# Mutating a minibinder against a Lactococcus piscium DUF1310 protein

A methionine sat on one of the target's strands, a long, flexible hydrophobic side chain in a site rich in serine, asparagine and glycine. The target was a DUF1310 family protein from Lactococcus piscium, and the starting design was an 89-residue minibinder.

Target sequence: MNRQALNDEMVAVVKSDEAHKIVEHEVKSLDEEAFTPEGVIKSYEINYKSIKYNPMGSIMFDVIINRDSNLVVSCSLNKRSGILSSGGVVLSENLVGLTERKGG

Starting binder: DPLPPLEIDVKIEKKGGRLRIRLKIRLRENSEESMREIEAVKEAILKVARENVSEEDTAMVENNLNFIVDKLGGAERALVLRDTELPLQ

Computed backbone of the complex, before any changes:
């Protein structure tokens, strides 16, 4: 059985420069001042232990915001013919609250 | 006025040989009615996809929407943002 090799492949995809660019783009859509002193989002970290995949082409994982496990962006990535794209994001309750406080 | 328990904004456009689907769901109170409305939106989006994009792309849209529905079903409050652009068949 080679389940570890398949898991290692999915981790490599999520660690790729392409995946990080997609995650950064999604995070900046939540806070256009992300990663600056004016933003409410200061950092992100991918939780590589949260990776789940669908062999039909979807890789799912959680992104931890501001080193706070209650601030989560759940991401879905699609890999089609070698091309990675975002399938959408789901924000946890506390992250929704964080982004709404900046808006007013 | 109290905020609604569920807000859904769907924008579907055909332009330049592509189908663009923009979806925003704000869930404030999880209820049977809220989840029924979310499922209905999923089915409506899938119908548009089946009519306009490849089987492969339709399956991808379905997988992504199922991911969203599963996450919302386990949440009391959540925000979904999705912007998808696919070639028209």
């Amino acid at each position: 059985m080679n389940r570890q090799a398949l898991n290692d492949e999915m981790v490599a995809v999520v660690k790729s420069d392409e995946a990080h660019k997609i995650v950064e783009h999604e995070v900046k859509s939540l806070d256009e001042e992300a990663f600056t002193p004016e933003g409410v989002i200061k950092s992100y970290e991918i939780n590589y232990k949260s990776i789940k995949y669908n062999p039909m082409g979807s890789i799912m994982f959680d992104v931890i915001i501001n080193r706070d496990s209650n601030l989560v962006v759940s991401c879905s990535l699609n890999k089609r013919s070698g091309i990675l794209s975002s399938g959408g994001v789901v924000l946890s309750e506390n992250l929704v609250g964080l982004t709404e406080r900046k808006g007013g | 006025d109290p905020l609604p328990p569920l807000e859904i904004d769907v924008k579907i456009e055909k332009k330049g040989g592509r189908l663009r689907i923009r979806l925003k769901i704000r869930l404030r109170e999880n209820s049977e009615e809220s989840m029924r409305e979310i499922e209905a939106v999923k089915e409506a989006i899938l119908k548009v996809a089946r009519e306009n994009v490849s089987e492969e792309d339709t399956a991808m849209v379905e997988n992504n929407l199922n991911f969203i529905v599963d996450k919302l079903g386990g949440a009391e409050r959540a925000l979904v943002l999705r912007d998808t652009e696919l070639p028209l068949q």

The binder's second helix lay across the target's strands, placing binder F67 against that methionine, target M60. Its third strand paired with the target, L79 and L81 forming backbone hydrogen bonds to target L91 and V89. All structures and outcomes here came from computation, and none was measured in an experiment.

## Step 1: L3K/K15E/E29R

For the L3K/K15E/E29R variant, predicted affinity rose relative to the starting design. None of these binder positions, two in loops and one on the first strand, kept a consistent contact with the target before or after. Elsewhere, binder R77 gained a salt bridge to target E100. The altered charges may have acted indirectly, but no single mutation could be credited. This variant became the running best.

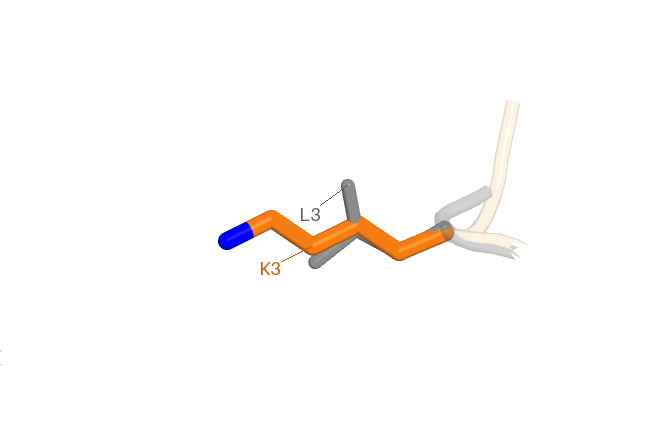
L3K, with no target residue near enough to draw; close-ups show the old side chain in gray, the new one in orange and target residues in blue. Throughout, dashed lines are the polar contacts of just the one model drawn; a bond that most other predictions lack is treated as absent in the text.

## Step 2: D57W/M60N

According to the prediction, D57W/M60N made the binder worse at holding the target. On the second helix, D57 had formed a salt bridge with target R80, whereas tryptophan only rested against it. Binder M60 had leaned on target N78, which the shorter asparagine merely grazed, and binder N64 lost contact with target G87. Lost charge pairing or looser packing could have been responsible, and the pair was dropped.

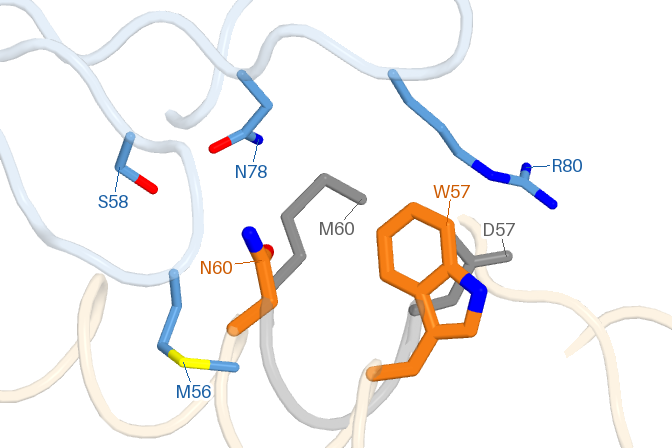
D57W/M60N with target M56, S58, N78 and R80.

## Step 3: N63T/L81S

The N63T/L81S variant's predicted affinity for the target decreased. At helix position 63, threonine stayed against target N54 and M56 but lacked asparagine's hydrogen bond to N54. On the third strand, serine preserved the backbone bond to target V89 while giving up leucine's hydrophobic bulk. The two effects could not be separated, and neither mutation was kept.

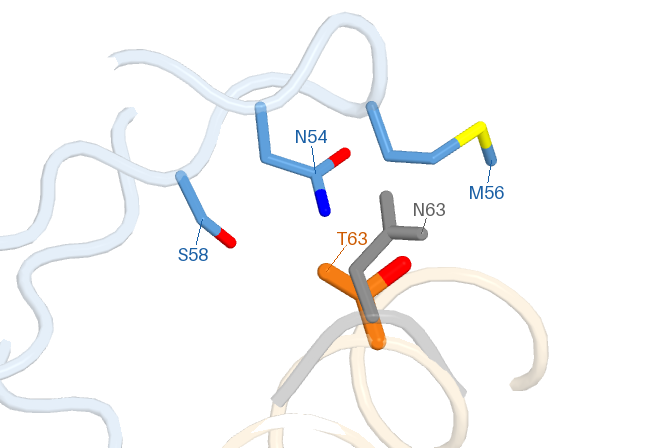
N63T with target N54, M56 and S58.

## Step 4: R26Y/A78L

R26Y/A78L was computed to be unfavorable for binding. On the binder's second strand, R26 had made a salt bridge with target E100; tyrosine instead hydrogen-bonded to it and lay against both it and target V96. On the third strand, A78 had only brushed the target, while leucine reached target V90 and S92. The added packing may not have repaid the lost charge pair, and the running best stood.

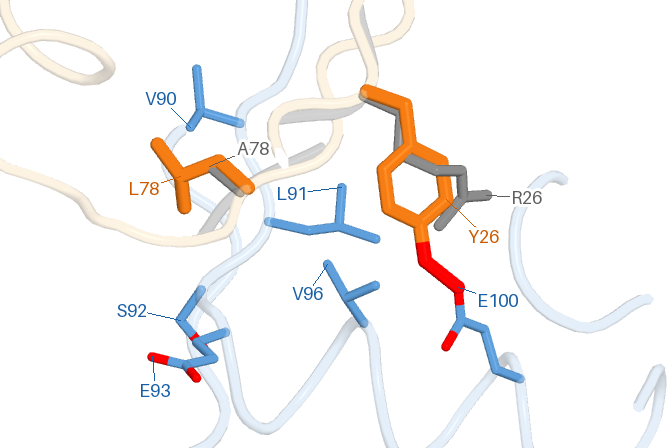
R26Y/A78L with target V90, S92, V96 and E100 among the surrounding residues.

## Step 5: L81R

With L81R introduced, the binder's modelled affinity fell. The backbone hydrogen bond to target V89 disappeared, and arginine made only glancing contact with target S29, L30, G88 and V89. A long, charged side chain probably suited this partly hydrophobic spot poorly and disturbed the strand pairing. Leucine stayed.

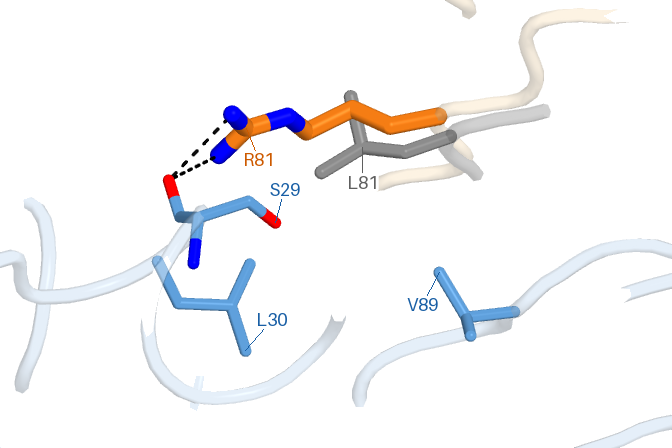
L81R with target S29, L30 and V89.

## Step 6: K71A

With K71A, predicted affinity fell sharply. From the second helix, lysine had formed a salt bridge with target D62 and lain along target S74 and V90. Alanine retained only the V90 contact. This suggested that lysine served through both its charged tip and its long aliphatic stem, and it was kept.

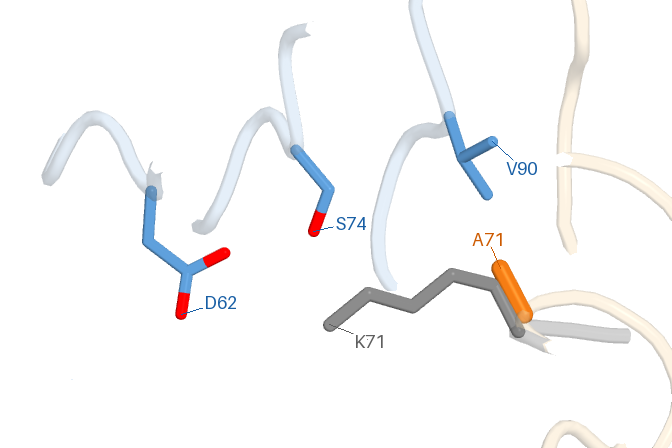
K71A with target D62, S74 and V90.

## Step 7: R26K/T84L

For the R26K/T84L variant, computed affinity dropped below that of the running best. Lysine preserved the salt bridge to target E100, and leucine gave third-strand position 84 a new contact with target G87. The binder's helix contacts also changed: A59 met target M56, but N64 left target G87 and K71 left target V90. That rearrangement might explain the loss, though it could not be assigned to either mutation. Both were discarded.

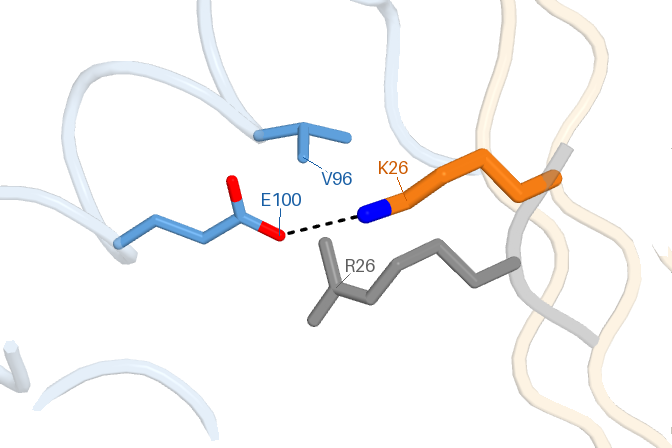
R26K with target V96 and E100.

## Step 8: I68V/P87E

According to the prediction, I68V/P87E left the binder about as good at holding the target as before. Helix position 68 skimmed target V90 with either side chain, and third-strand position 87 had no lasting target contact. Binder N64 lost contact with target G87, as did binder F67 with target C75, at no evident cost. The running best was unchanged.

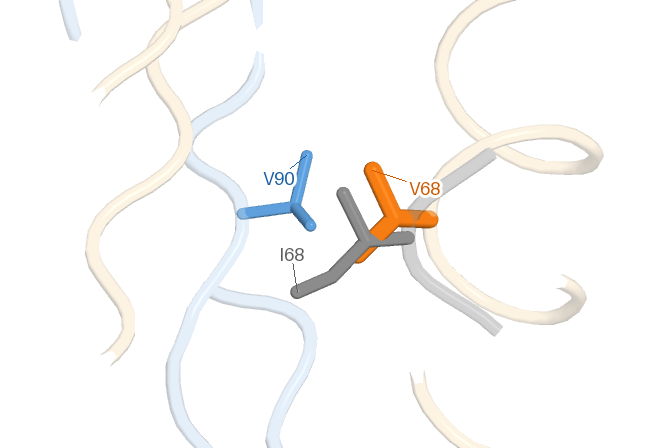
I68V with target V90.

## Step 9: M60K/R77H/P87Y

The M60K/R77H/P87Y variant's predicted affinity decreased greatly. Previously, binder M60 had touched target N78, and loop residue R77 had rested on target E93 while pairing with target E100. The variant could not be placed reliably, so its contacts were unknown. Histidine, shorter and mostly neutral, may have failed to replace the salt bridge, and lysine may have been repelled by target R80. None of the three was adopted.

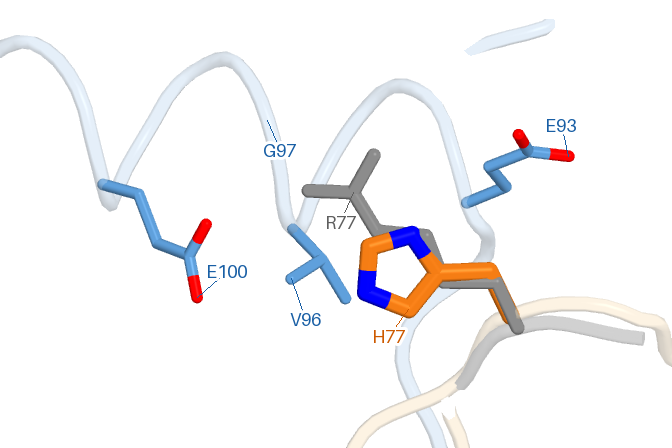
R77H with target E93, V96, G97 and E100.

## Step 10: M60Y/R77F/A78M

M60Y/R77F/A78M was predicted to be strongly unfavorable for binding and was set aside. It put a rigid ring where binder M60 had met target N78, removed the charge that paired with target E100, and enlarged an alanine lying near target V90, L91 and V96. No dependable arrangement of the complex emerged, so crowding and lost charge pairing remained only possible causes.

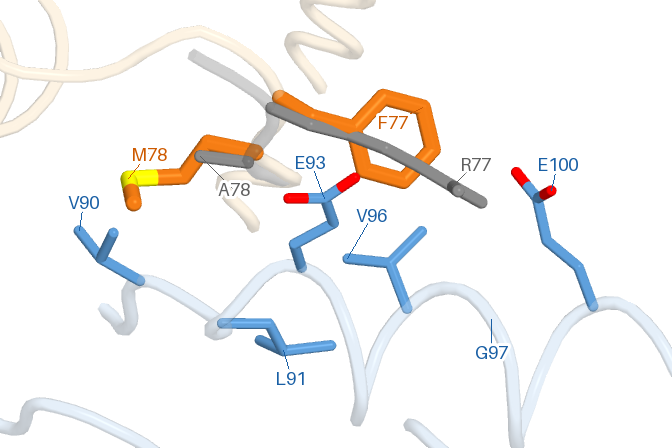
R77F/A78M with target V90, L91, E93, V96, G97 and E100.

## Step 11: L81V

With L81V introduced, modelled affinity fell. The backbone bond to target V89 survived, so the contacts did not explain the result. Valine usually suits strands, yet like arginine, and serine in its double mutant, it failed to match leucine. Leucine's combination of reach and hydrophobicity may have mattered, and it remained in place.

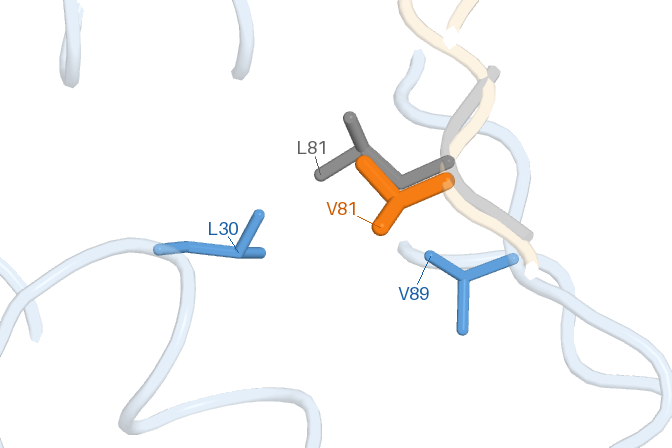
L81V with target L30 and V89.

## Step 12: D57A/F67V

With D57A/F67V, the binder's expected affinity fell steeply. On the helix, D57 had paired with target R80, and F67 had covered target M60, S74, C75 and S76. The variant's position on the target was too uncertain to read new contacts. Removing the charge, shrinking the hydrophobic side chain or both could have unseated it, and it was not carried forward.

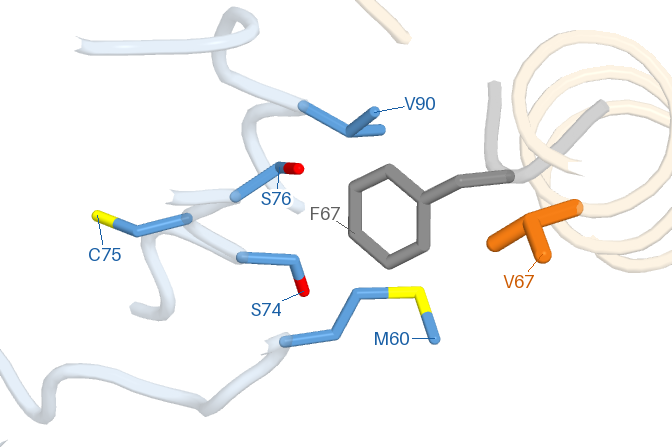
F67V with target M60, S74, C75, S76 and V90.

## Step 13: N64Y

For the N64Y variant, predicted affinity fell relative to the running best. This helix asparagine had hydrogen-bonded to target N78 and touched target G87. Tyrosine spread over target S76, G87 and G88 without that bond, and binder F67 lost contact with target C75. A compact amide seemed to suit this polar patch better than a ring, so N64 stayed.

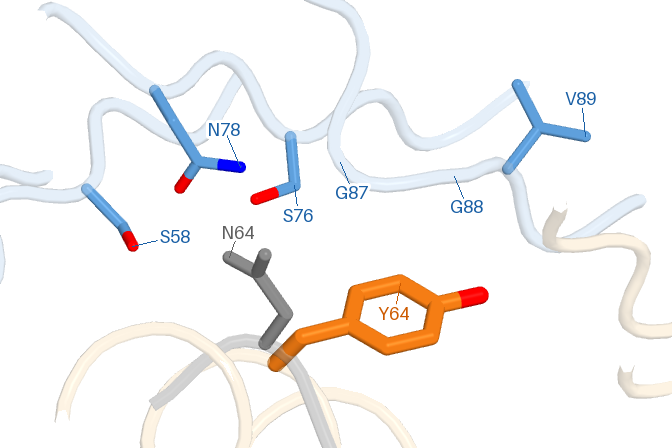
N64Y with target S58, S76, N78, G87, G88 and V89.

## Step 14: F67I

According to the prediction, F67I made the binder much worse at holding the target. Isoleucine kept target M60 and reached target N54 but gave up target S74, C75 and S76. Binder K71 also lost its salt bridge to target D62. Branching next to the backbone may have fitted poorly in the helix and shifted how it sat. The mutation was rejected.

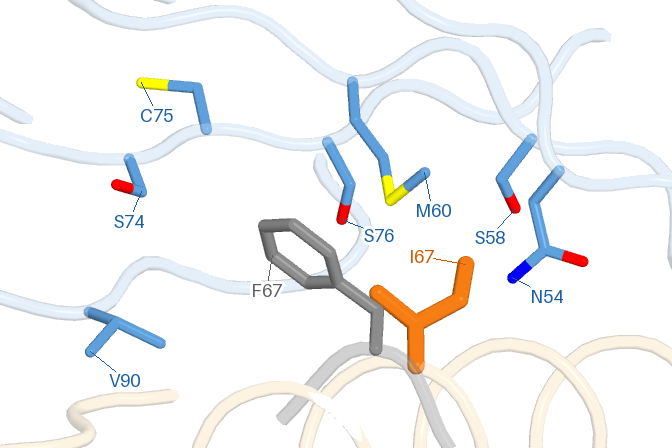
F67I with target N54, M60, S74, C75 and S76 among its neighbors.

## Step 15: F67L

The F67L variant's predicted affinity increased greatly, making it the running best. Leucine also left target S74, C75 and S76, settling against target S58, I59 and M60. Binder I68 now met target V90, and K71 shifted its packing from target S74 to target M60, while binder N63 lost its hydrogen bond to target N54. Since leucine and isoleucine are isomers, shape probably made the difference: leucine branches farther from the backbone, suits helices and may have seated more snugly than the ring.

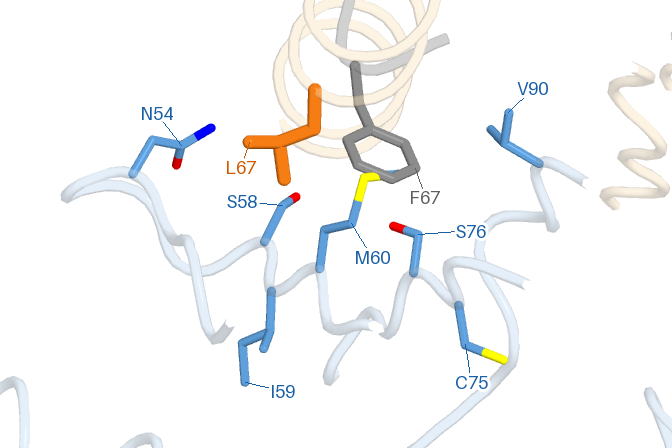
F67L with target S58, I59, M60, C75 and S76 among its neighbors.

## Step 16: T58V/R82F

T58V/R82F was computed to be favorable for binding, and both mutations were kept. Helix position 58 had no persistent target contact in either form. On the third strand, phenylalanine lost arginine's hydrogen bond to the backbone of target G87 but still lay over target G87 and G88. Glycines leave the backbone exposed, which may suit a flat ring, although neither mutation was tried alone.

Elsewhere, binder N63 gained a hydrogen bond to target S58, and binder N64 lost one to target S76. Binder D57 and N63 also lost their packing against target R80 and N54, respectively.

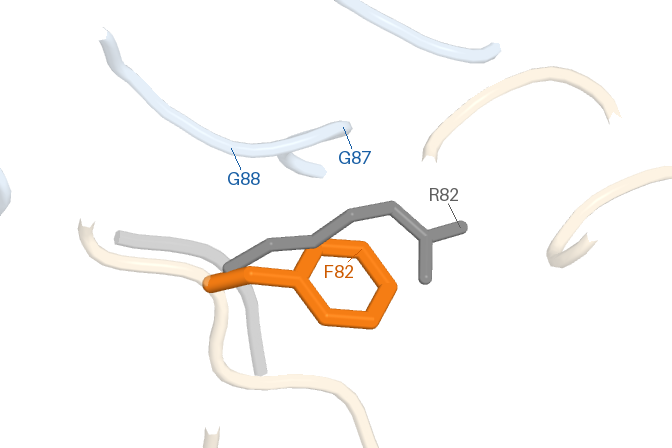
R82F with target G87 and G88.

## The resulting design

The overall best carried L3K/K15E/E29R/T58V/F67L/R82F. It was predicted to bind far better than the starting design, with a confidently modelled interface.

Final binder: DPKPPLEIDVKIEKEGGRLRIRLKIRLRRNSEESMREIEAVKEAILKVARENVSEEDVAMVENNLNLIVDKLGGAERALVLFDTELPLQ

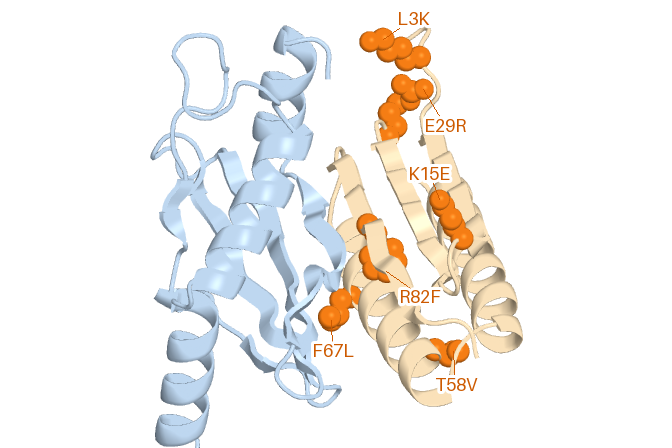
The whole final complex, with the target in pale blue, the binder in pale orange and side chains that differ from the start as orange spheres.

## What the predictions favored

On the binder's helix, the predictions favored leucine at 67 against target M60 and a long, positive lysine at 71 near target D62, S74 and V90. These positions gave the largest effects of any lone mutations. Compact hydrogen-bonding asparagines suited 64 and, less certainly, 63, facing target N78, N54 and S58.

Along the binder's third strand, the best design kept the backbone pairing of L79 and L81 with target L91 and V89, with leucine preferred at 81. Binder V80 covered target V90, and F82 covered the glycine pair. Complementary charges completed the interface: binder E56 and D57 faced target R80, and binder R26 and R77 faced target E100. Positions 26, 57, 77 and 82 changed only in combinations, and 56, 79 and 80 never changed, so their individual needs were less certain.

The predictions disfavored β-branched side chains at binder position 67, truncation at 71, a bulky ring at 64 and each replacement tried at 81. Every variant that replaced a salt-bridging residue with an uncharged one also fared worse, even where it added packing.